# Antibody Fv design against a putative PIN-family toxin

The starting design is an antibody Fv set against a largely helical face of a putative PIN-family toxin component of a toxin-antitoxin system. Structures and binding changes here are all computed, with none measured in the lab. Numbering is sequential along each chain rather than a standard antibody scheme.

Target sequence: MRIFLDTNVLASALGTRGLCEDVLRETLASHELIISKALLRELERVLVKKFKVPTAIVDNAIAFLKQASTEANHKSSMKIPIHDKDDIIILSDAIEGNTGLFVTGDKELLELKKIDKMKVLSPREYWNYLKKR

Starting design: VH: EVQLVESGGGLVQPGGSLRLSCAASGFTIDDSLMHWVRQAPGKGLEWVAGIYTPSDNTYYADSVKGRFTISADTSKNTAYLQMNSLRAEDTAVYYCARDLNTSVPYFGYWGQGTLVTVSS VL: DIQMTQSPSSLSASVGDRVTITCRASQFVTNNALAWYQQKPGKAPKLLIYGASTLQSGVPSRFSGSGSGTDFTLTISSLQPEDFATYYCQQFLFYAWTFGQGTKVEIK

This is the structural model for those sequences.
């Protein structure tokens, strides 16, 4: 399955021990993680500015994700009925990568339930999917 | 000269608590990634915990999560490891370590270690 | 969790020998996340090599590191009396620092 984890799910997985870390580890072991340049740029910013993570750890995390994942970048912006333009960019990248499951904690995105063939799940919903496989 | 000096080790019963201190000199810990690394007698090295002092972000090995707490007091230039619910397998020499610099998160500086023995 | 497995667990060698120690990770490790340490009995560990191949200041040039991905190597080109020690590889990933189990180098 092709999986896209949004910026905050990745930041939580890299910044704390818990559900998001377990989700990331299982995704890398059993599925294909999809990333984009926009995602990684936003992730770096969030880890440095919001989580105040040391730059060496951020650089290592970004390098690891590039090596462990498949990169997809949108060619044109999708028309998606949400307010945040940055979210539109990330979702467009995920669609370009033929993502099956998009994982986010954002309630506005979760209300979409799916975009085209891509399902939108919370980290908890995705973990339950992984356990059932 | 950079120096790290651990203290607070000793003998403690299972289920007990102990607080280790790591006093730093030759640098200020206010912009550091500080760590505790332990070594059971005759065994290898095991990373235990880390703290990034600018943000107070803390990191723990699974073996100690929920029982140990790393902290730092920049006004005293000292890092701490509060160890609760101690077990026999926590018996080790505990080293304090610092990153080589904030861009290179390898253990470039080490203290001499302090022994913690958990025994009935 | 990433597991780091060293080979051999111990070895005996003579002064002047070329010594090779390997470290295998259970999954991919970036080179900027791999380091080697030396520890002598009763002493704290000492950083030898970081970034898989960069010698720390003050480390003799007989020490070298190489490798990438899952397989990394520490080489001592001509073993000296002061090199009898235990050697550890170490990685960091996702705020977890993991050591190999160690390789003890003894004199014959």
């Amino acid at each position: 399955m092709r999986i896209f984890l949004d910026t905050n799910v990745l930041a939580s997985a890299l910044g704390t021990r818990g559900l998001c870390e377990d989700v990331l580890r299982e995704t890398l072991a059993s599925h294909e993680l999809i990333i984009s340049k926009a995602l990684l740029r936003e992730l770096e910013r969030v880890l440095v500015k919001k989580f105040k993570v040391p730059t060496a750890i951020v650089d290592n995390a970004i390098a690891f994700l590039k090596q462990a994942s498949t990169e997809a970048n949108h060619k044109s912006s999708m028309k998606i009925p949400i307010h945040d333009k940055d979210d539109i960019i990330i979702l467009s990248d995920a669609i370009e990568g033929n993502t099956g499951l998009f994982v986010t904690g954002d309630k506005e995105l979760l209300e979409l339930k799916k975009i085209d063939k891509m399902k939108v799940l919370s980290p908890r919903e995705y973990w339950n999917y992984l356990k059932k496989r | 000269e950079v120096q790290l000096v651990e203290s607070g080790g000793g003998l403690v019963q299972p289920g007990g608590s102990l607080r280790l201190s790591c006093a730093a000199s030759g640098f200020t810990i206010d912009d550091s990634l500080m760590h505790w690394v332990r070594q059971a007698p005759g065994k290898g090295l095991e990373w235990v915990a880390g703290i990034y002092t600018p943000s107070d972000n803390t990191y723990y090995a699974d073996s100690v999560k929920g029982r140990f707490t790393i902290s730092a007091d920049t006004s005293k230039n000292t890092a701490y490891l509060q160890m609760n619910s101690l077990r026999a397998e926590d018996t080790a020499v505990y080293y304090c370590a610092r990153d080589l610099n904030t861009s290179v998160p390898y253990f470039g500086y080490w203290g001499q270690g302090t022994l913690v023995t958990v025994s009935s | 969790d990433i597991q780091m497995t060293q080979s051999p667990s111990s070895l005996s060698a003579s002064v002047g020998d070329r010594v090779t120690i390997t470290c295998r990770a259970s999954q991919f490790v970036t080179n900027n996340a791999l380091a080697w340490y030396q520890q002598k009995p009763g002493k704290a560990p000492k950083l030898l090599i970081y970034g898989a191949s960069t010698l720390q200041s003050g480390v003799p040039s007989r020490f070298s590191g190489s490798g990438s991905g899952t397989d990394f190597t520490l080489t001592i080109s001509s073993l000296q009396p002061e090199d009898f020690a235990t050697y550890y590889c170490q990685q960091f990933l996702f705020y977890a620092w993991t050591f190999g189990q160690g390789t003890k180098v003894e004199i014959k």

In CDR-H2, heavy-chain Y52 rests on target P54, while heavy-chain S55 and N57 hydrogen-bond to the target backbone at F51 and K52. Heavy-chain P105 meets target A56, and heavy-chain K65, in the framework, lies against target R17. Light-chain T30 and N32, in CDR-L1, hydrogen-bond to target N60. CDR-L3 spreads light-chain F92, L93, F94, Y95 and W97 over target L14, I57, N60 and F64.

## Trial 1: light-chain Y95→F

Light-chain Y95, in CDR-L3, leans on target L14, and the swap removes its hydroxyl. The change is predicted to be neutral, so the starting design remains the running best. The phenylalanine touches target G15, V53 and I57 as well as L14. The hydroxyl seems dispensable at this stage, and the wider nonpolar contact brings no evident gain.

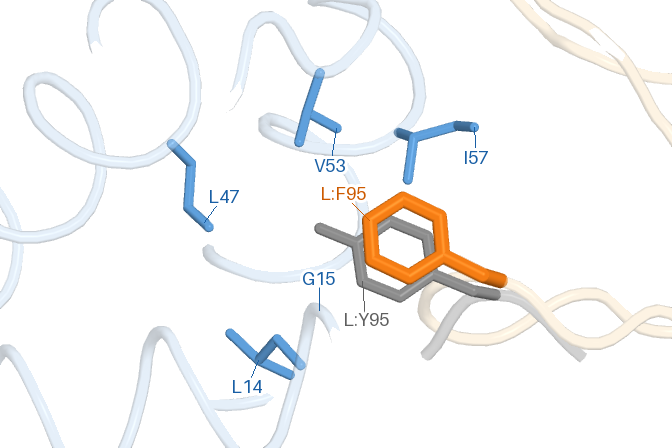
Light-chain Y95→F near target L14, G15, V53 and I57, with the old side chain gray, the new one orange and target residues blue. Each close-up shows one of several predicted models, with close polar atoms joined by dashes; a bond that most other predictions lack is treated as absent in the text.

## Trial 2: heavy-chain P105→S

Heavy-chain P105, in CDR-H3, sits against target A56. Replacing it with a small, polar serine is computed to be neutral, and the swap is not kept. Serine only grazes A56, but light-chain F92 now reaches that residue and may make up the difference. The proline ring does not appear essential.

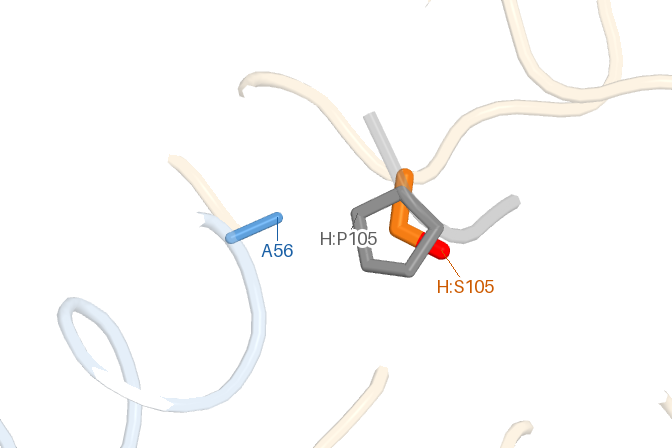
Heavy-chain P105→S beside target A56.

## Trial 3: heavy-chain Y52→E and light-chain L93→F

Heavy-chain Y52 covers target P54, and light-chain L93 contacts target F64. Together the swaps are predicted to be strongly deleterious, and the running best stands. No reliable binding pose emerges. Glutamate trades a ring for a charge beside a nonpolar proline, a plausible cost, but the bulkier residue at light-chain 93 could also contribute.

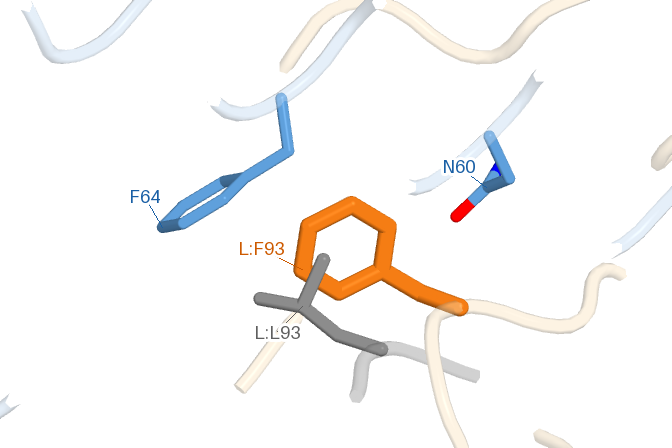
Light-chain L93→F with target N60 and F64.

## Trial 4: heavy-chain Y52→A

This swap alone trims heavy-chain Y52, the ring over target P54, to a methyl group. It is computed to be highly unfavorable and is dropped. The model cannot place the Fv with confidence. Aromatic rings stack well on proline, and this contact probably anchors CDR-H2. Losing the tyrosine could also be enough to explain trial 3.

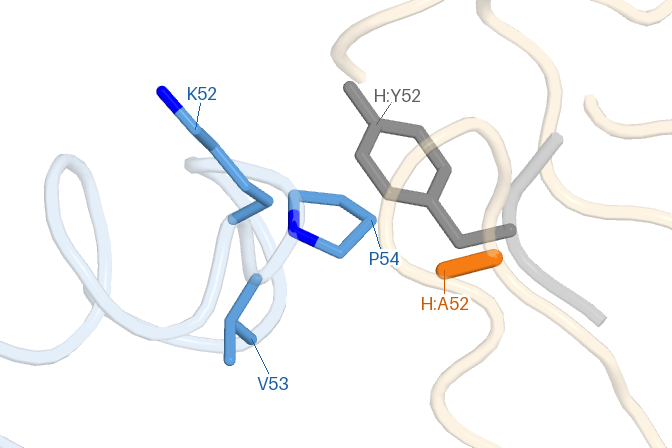
Heavy-chain Y52→A near target K52, V53 and P54.

## Trial 5: heavy-chain T102→I and S103→I, light-chain F94→I

In CDR-H3, heavy-chain T102 brushes target A56, and heavy-chain S103 brushes target T55 and A56. Light-chain F94 lies on target L14 and F64. The three isoleucines are predicted to be severely deleterious, and none is carried forward. The pose is too uncertain to read contacts from. Bulky β-branched side chains may crowd the target or distort the loops, but no single swap can be blamed.

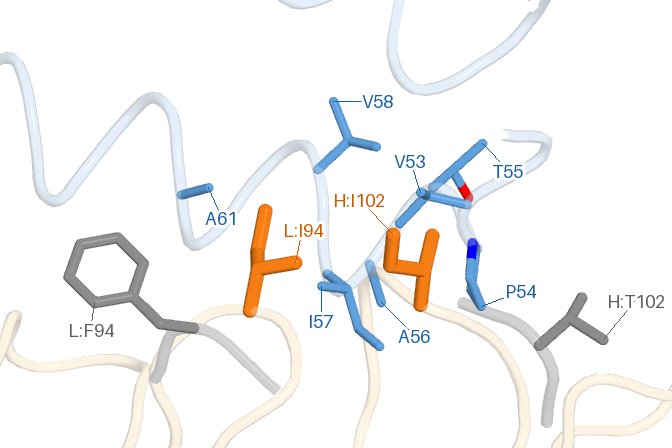
Light-chain F94→I and heavy-chain T102→I, overlaid on the earlier design's pose, near target V53 through V58 and A61.

## Trial 6: heavy-chain P105→L and light-chain A33→G

Heavy-chain P105 contacts target A56, while light-chain A33, in CDR-L1, only skims target N60. The pair is predicted to be beneficial and becomes the running best.

The leucine reaches both target A56 and I57, and the glycine remains marginal to N60. Nearby, heavy-chain V104 gains contact with I57, and light-chain N32 settles against N60. A longer aliphatic side chain suits this nonpolar patch, and glycine may let CDR-L1 adjust, though their contributions cannot be separated.

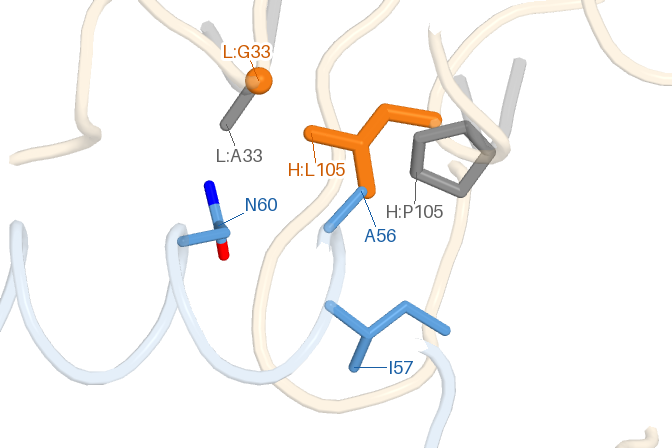
Heavy-chain P105→L and light-chain A33→G with target A56, I57 and N60.

## Trial 7: heavy-chain S55→W and light-chain G33→V

Heavy-chain S55 lies against target K52, and light-chain G33 sits at the fringe of target N60. Enlarging both is computed to be very unfavorable, leaving the trial 6 design as the running best. No dependable pose is found. Either site may lack room, and tryptophan also removes the hydroxyl that can bond to the K52 backbone.

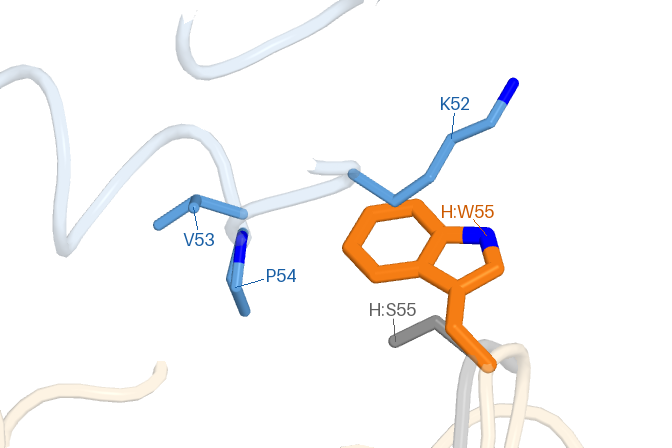
Heavy-chain S55→W, overlaid on the earlier design's pose, beside target K52, V53 and P54.

## Trial 8: heavy-chain T102→P and Y106→G, light-chain F94→L

Heavy-chain T102 and Y106, both in CDR-H3, have no consistent target contact in the running best. Light-chain F94 touches target L14, A61 and F64. This combination is computed to be favorable, and all three swaps enter the running best.

Heavy-chain P102 forms a backbone-to-backbone hydrogen bond with target A56, while heavy-chain G106 stays out of contact. Light-chain L94 keeps F64, and its backbone bonds to target N60, as does that of light-chain F92. Light-chain N32 adds a bond to the A56 backbone. Light-chain W97 picks up target I57 as heavy-chain V104 and L105 lose it, and light-chain Y95 leaves target V53. The loops seem to reseat with better hydrogen bonding, perhaps helped by proline's rigidity, but the credit belongs to the set.

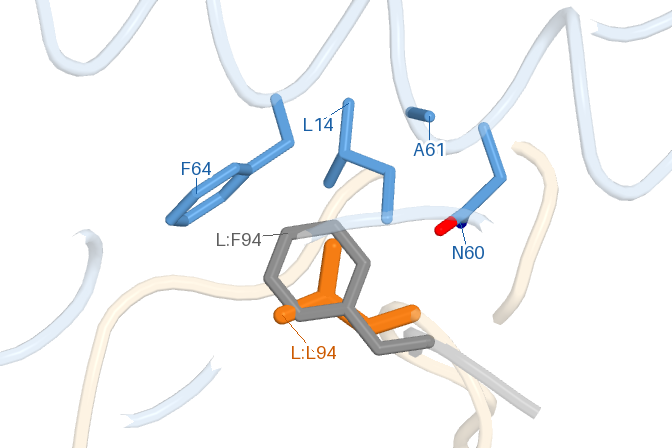
Light-chain F94→L among target L14, N60, A61 and F64.

## Trial 9: light-chain F92→P and L94→N

Light-chain F92 rests on target I57 and N60, light-chain L94 rests on target F64, and both bond to N60 through their backbones. The prediction for this pair is strongly deleterious, so the trial 8 design stays.

The proline hardly reaches N60, and the asparagine leaves F64, making a backbone hydrogen bond to target R17 instead. Light-chain Y95 gains I57, but light-chain N32 loses its bonds to target A56 and N60. The cost probably comes from giving up nonpolar cover and the bonds around N60 together.

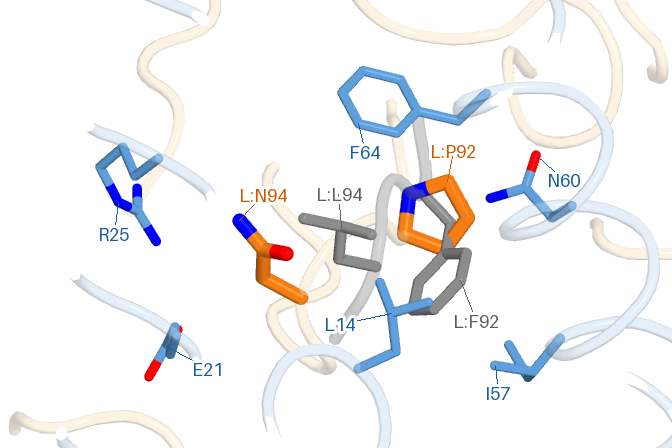
Light-chain L94→N and F92→P with target L14, E21, R25, I57, N60 and F64.

## Trial 10: heavy-chain L105→Y, light-chain F92→A and Y95→K

Heavy-chain L105 contacts target A56 and N60, and light-chain F92 covers target I57 and N60. Light-chain Y95 now lies along target R17 and E21, hydrogen-bonding to E21 and R25. The swaps are computed to be highly unfavorable and are discarded.

The new tyrosine adds I57, and light-chain L94 gains target L14 and A61. The alanine, however, retains only its backbone bond to N60, and light-chain N32 loses its bond to target A56. The lysine meets L14 and the target T16 backbone rather than pairing with E21. Losing either light-chain ring could account for the drop.

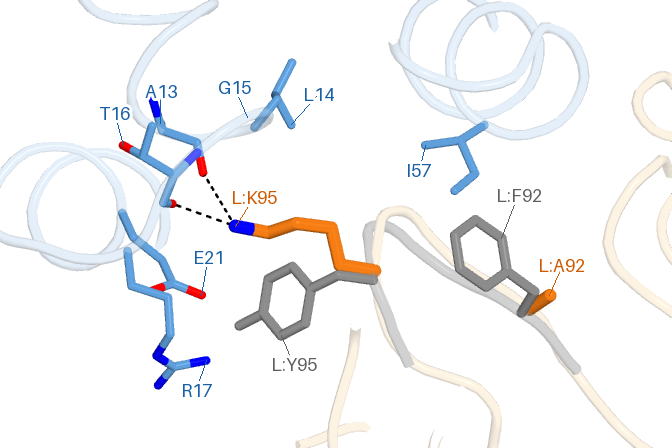
Light-chain Y95→K and F92→A near target A13 through R17, E21 and I57.

## Trial 11: light-chain F92→L

Here the ring of light-chain F92, lying over target I57 and N60, is exchanged for an aliphatic side chain. This is predicted to be severely deleterious, and the running best is unchanged.

Leucine keeps the backbone bond to N60 but packs against neither residue. Light-chain L94 gains target L14, while light-chain N32 loses its contacts with target A56 and N60. Hydrophobicity alone seems insufficient: the broad, flat ring may both cover the helix and hold N32 in position.

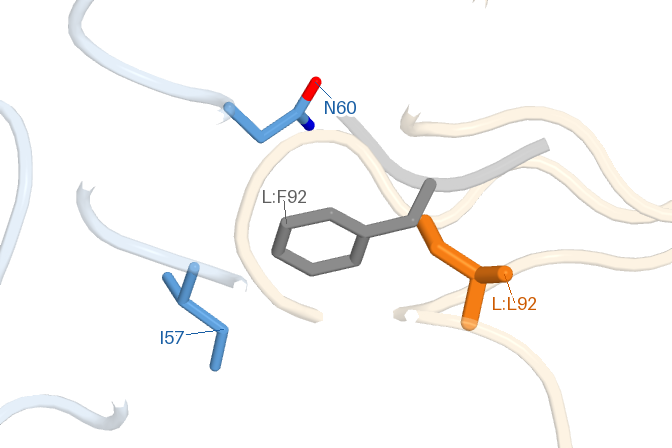
Light-chain F92→L beside target I57 and N60.

## Trial 12: heavy-chain P54→A

Heavy-chain P54, in CDR-H2 and distinct from the target's P54, has no lasting contact with the target. The swap is predicted to be beneficial and joins the running best.

Alanine makes no steady contact either. Elsewhere, light-chain L94 gains target L14 and A61, light-chain Y95 bonds to the target A13 backbone, and heavy-chain L105 loses target N60. No direct contact explains the gain, although a less constrained CDR-H2 might let the Fv settle differently.

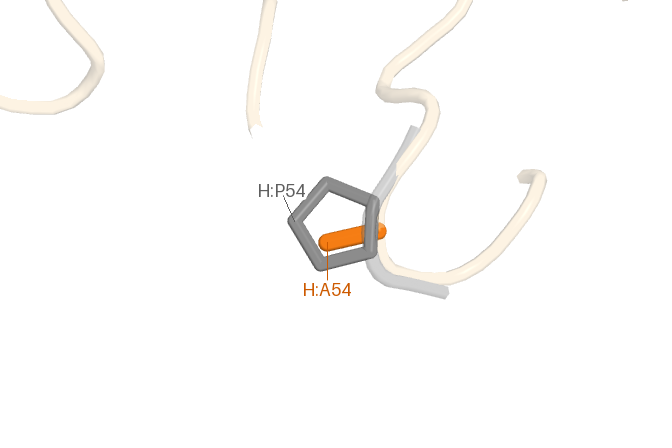
Heavy-chain P54→A, with no target residue close enough to be drawn.

## Trial 13: light-chain F92→H

Light-chain F92, still on target I57 and N60, is replaced by a smaller, polar ring. The swap is computed to be unfavorable and is not adopted.

Histidine preserves the phenylalanine's contacts, and heavy-chain L105 and light-chain T30 gain packing on N60. Yet light-chain N32 loses its bonds to target A56 and N60, and light-chain L94 loses its backbone bond to N60. The penalty is milder than leucine's in trial 11, albeit on a different background. This suggests that a flat ring helps, while phenylalanine better supports the surrounding hydrogen bonds.

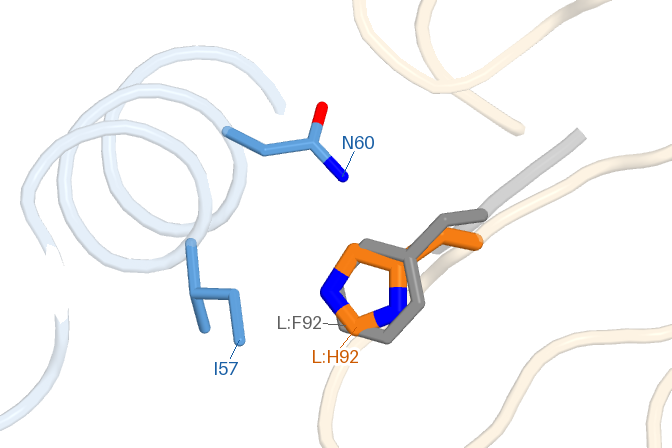
Light-chain F92→H against target I57 and N60.

## Trial 14: heavy-chain S55→I, light-chain T30→R and L94→Y

Heavy-chain S55 touches target K52 and bonds to its backbone. Light-chain T30 bonds to target N60 and contacts A63 and F64, while light-chain L94 sits among target L14, A61 and F64. The set is predicted to be strongly deleterious, so the trial 12 design holds. The model offers no trustworthy pose. All three swaps add bulk and two remove hydrogen-bonding hydroxyls, so crowding and lost bonds are both plausible.

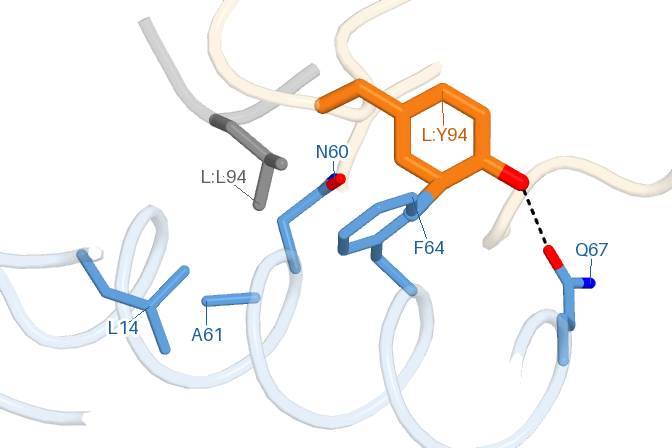
Light-chain L94→Y among target L14, N60, A61, F64 and Q67.

## Trial 15: heavy-chain Y59→H and L105→H

Heavy-chain Y59, in CDR-H2, contacts target I57, and heavy-chain L105 contacts target A56. Two histidines here are computed to be very unfavorable, and neither is kept. The Fv has no well-defined placement. Polar rings may suit this patch poorly, but since serine at heavy-chain 105 is neutral in trial 2, polarity there is not a sufficient explanation.

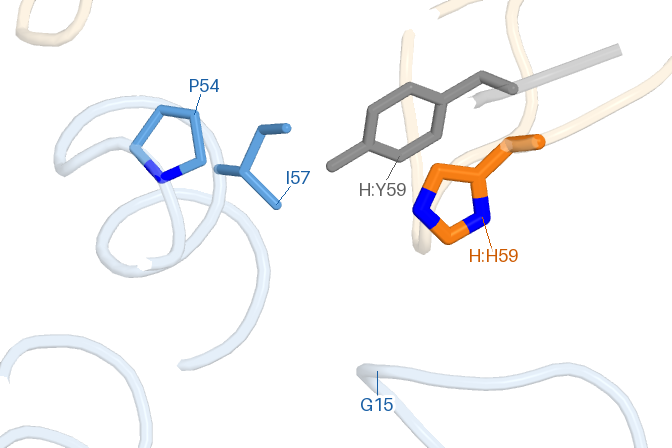
Heavy-chain Y59→H near target G15, P54 and I57.

## The overall best design

The overall best is the trial 12 design, carrying heavy-chain P54→A, T102→P, P105→L and Y106→G with light-chain A33→G and F94→L. Its interface is modelled with confidence, and its predicted binding is far better than that of the starting design.

Final design: VH: EVQLVESGGGLVQPGGSLRLSCAASGFTIDDSLMHWVRQAPGKGLEWVAGIYTASDNTYYADSVKGRFTISADTSKNTAYLQMNSLRAEDTAVYYCARDLNPSVLGFGYWGQGTLVTVSS VL: DIQMTQSPSSLSASVGDRVTITCRASQFVTNNGLAWYQQKPGKAPKLLIYGASTLQSGVPSRFSGSGSGTDFTLTISSLQPEDFATYYCQQFLLYAWTFGQGTKVEIK

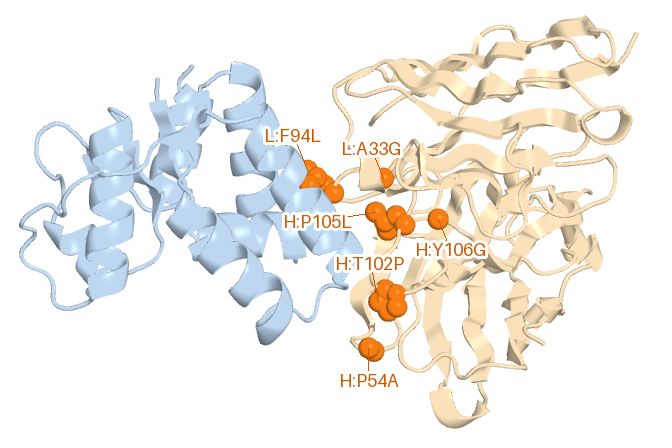
The whole final complex, with the target pale blue, the binder pale orange and side chains that differ from the start as orange spheres.

## What this target wants from a binder

The predictions favor an aromatic residue at each of two anchors: tyrosine at heavy-chain 52 on target P54, and phenylalanine at light-chain 92 across target I57 and N60. Target N60 is the polar hub, bonded by light-chain T30 and N32 and the backbones of light-chain 92 and 94. Every variant at light-chain 92 loses the bond from N32 to the target A56 backbone.

Around the hub, the favored design puts nonpolar side chains on nonpolar surface: leucine at light-chain 94 on target L14, A61 and F64, leucine at heavy-chain 105 on target A56, and heavy-chain Y59 and light-chain W97 on target I57. Small polar residues at heavy-chain 55 and 57 bond to the target backbone at F51 and K52. Loop shape appears to matter too, with alanine favored at heavy-chain 54 and proline at heavy-chain 102 arriving in a favorable set.

The predictions argue most clearly against replacing either anchor. More tentatively, because these swaps come only in combinations, they disfavor added bulk at heavy-chain 55 or light-chain 30 and 33, and asparagine or tyrosine at light-chain 94.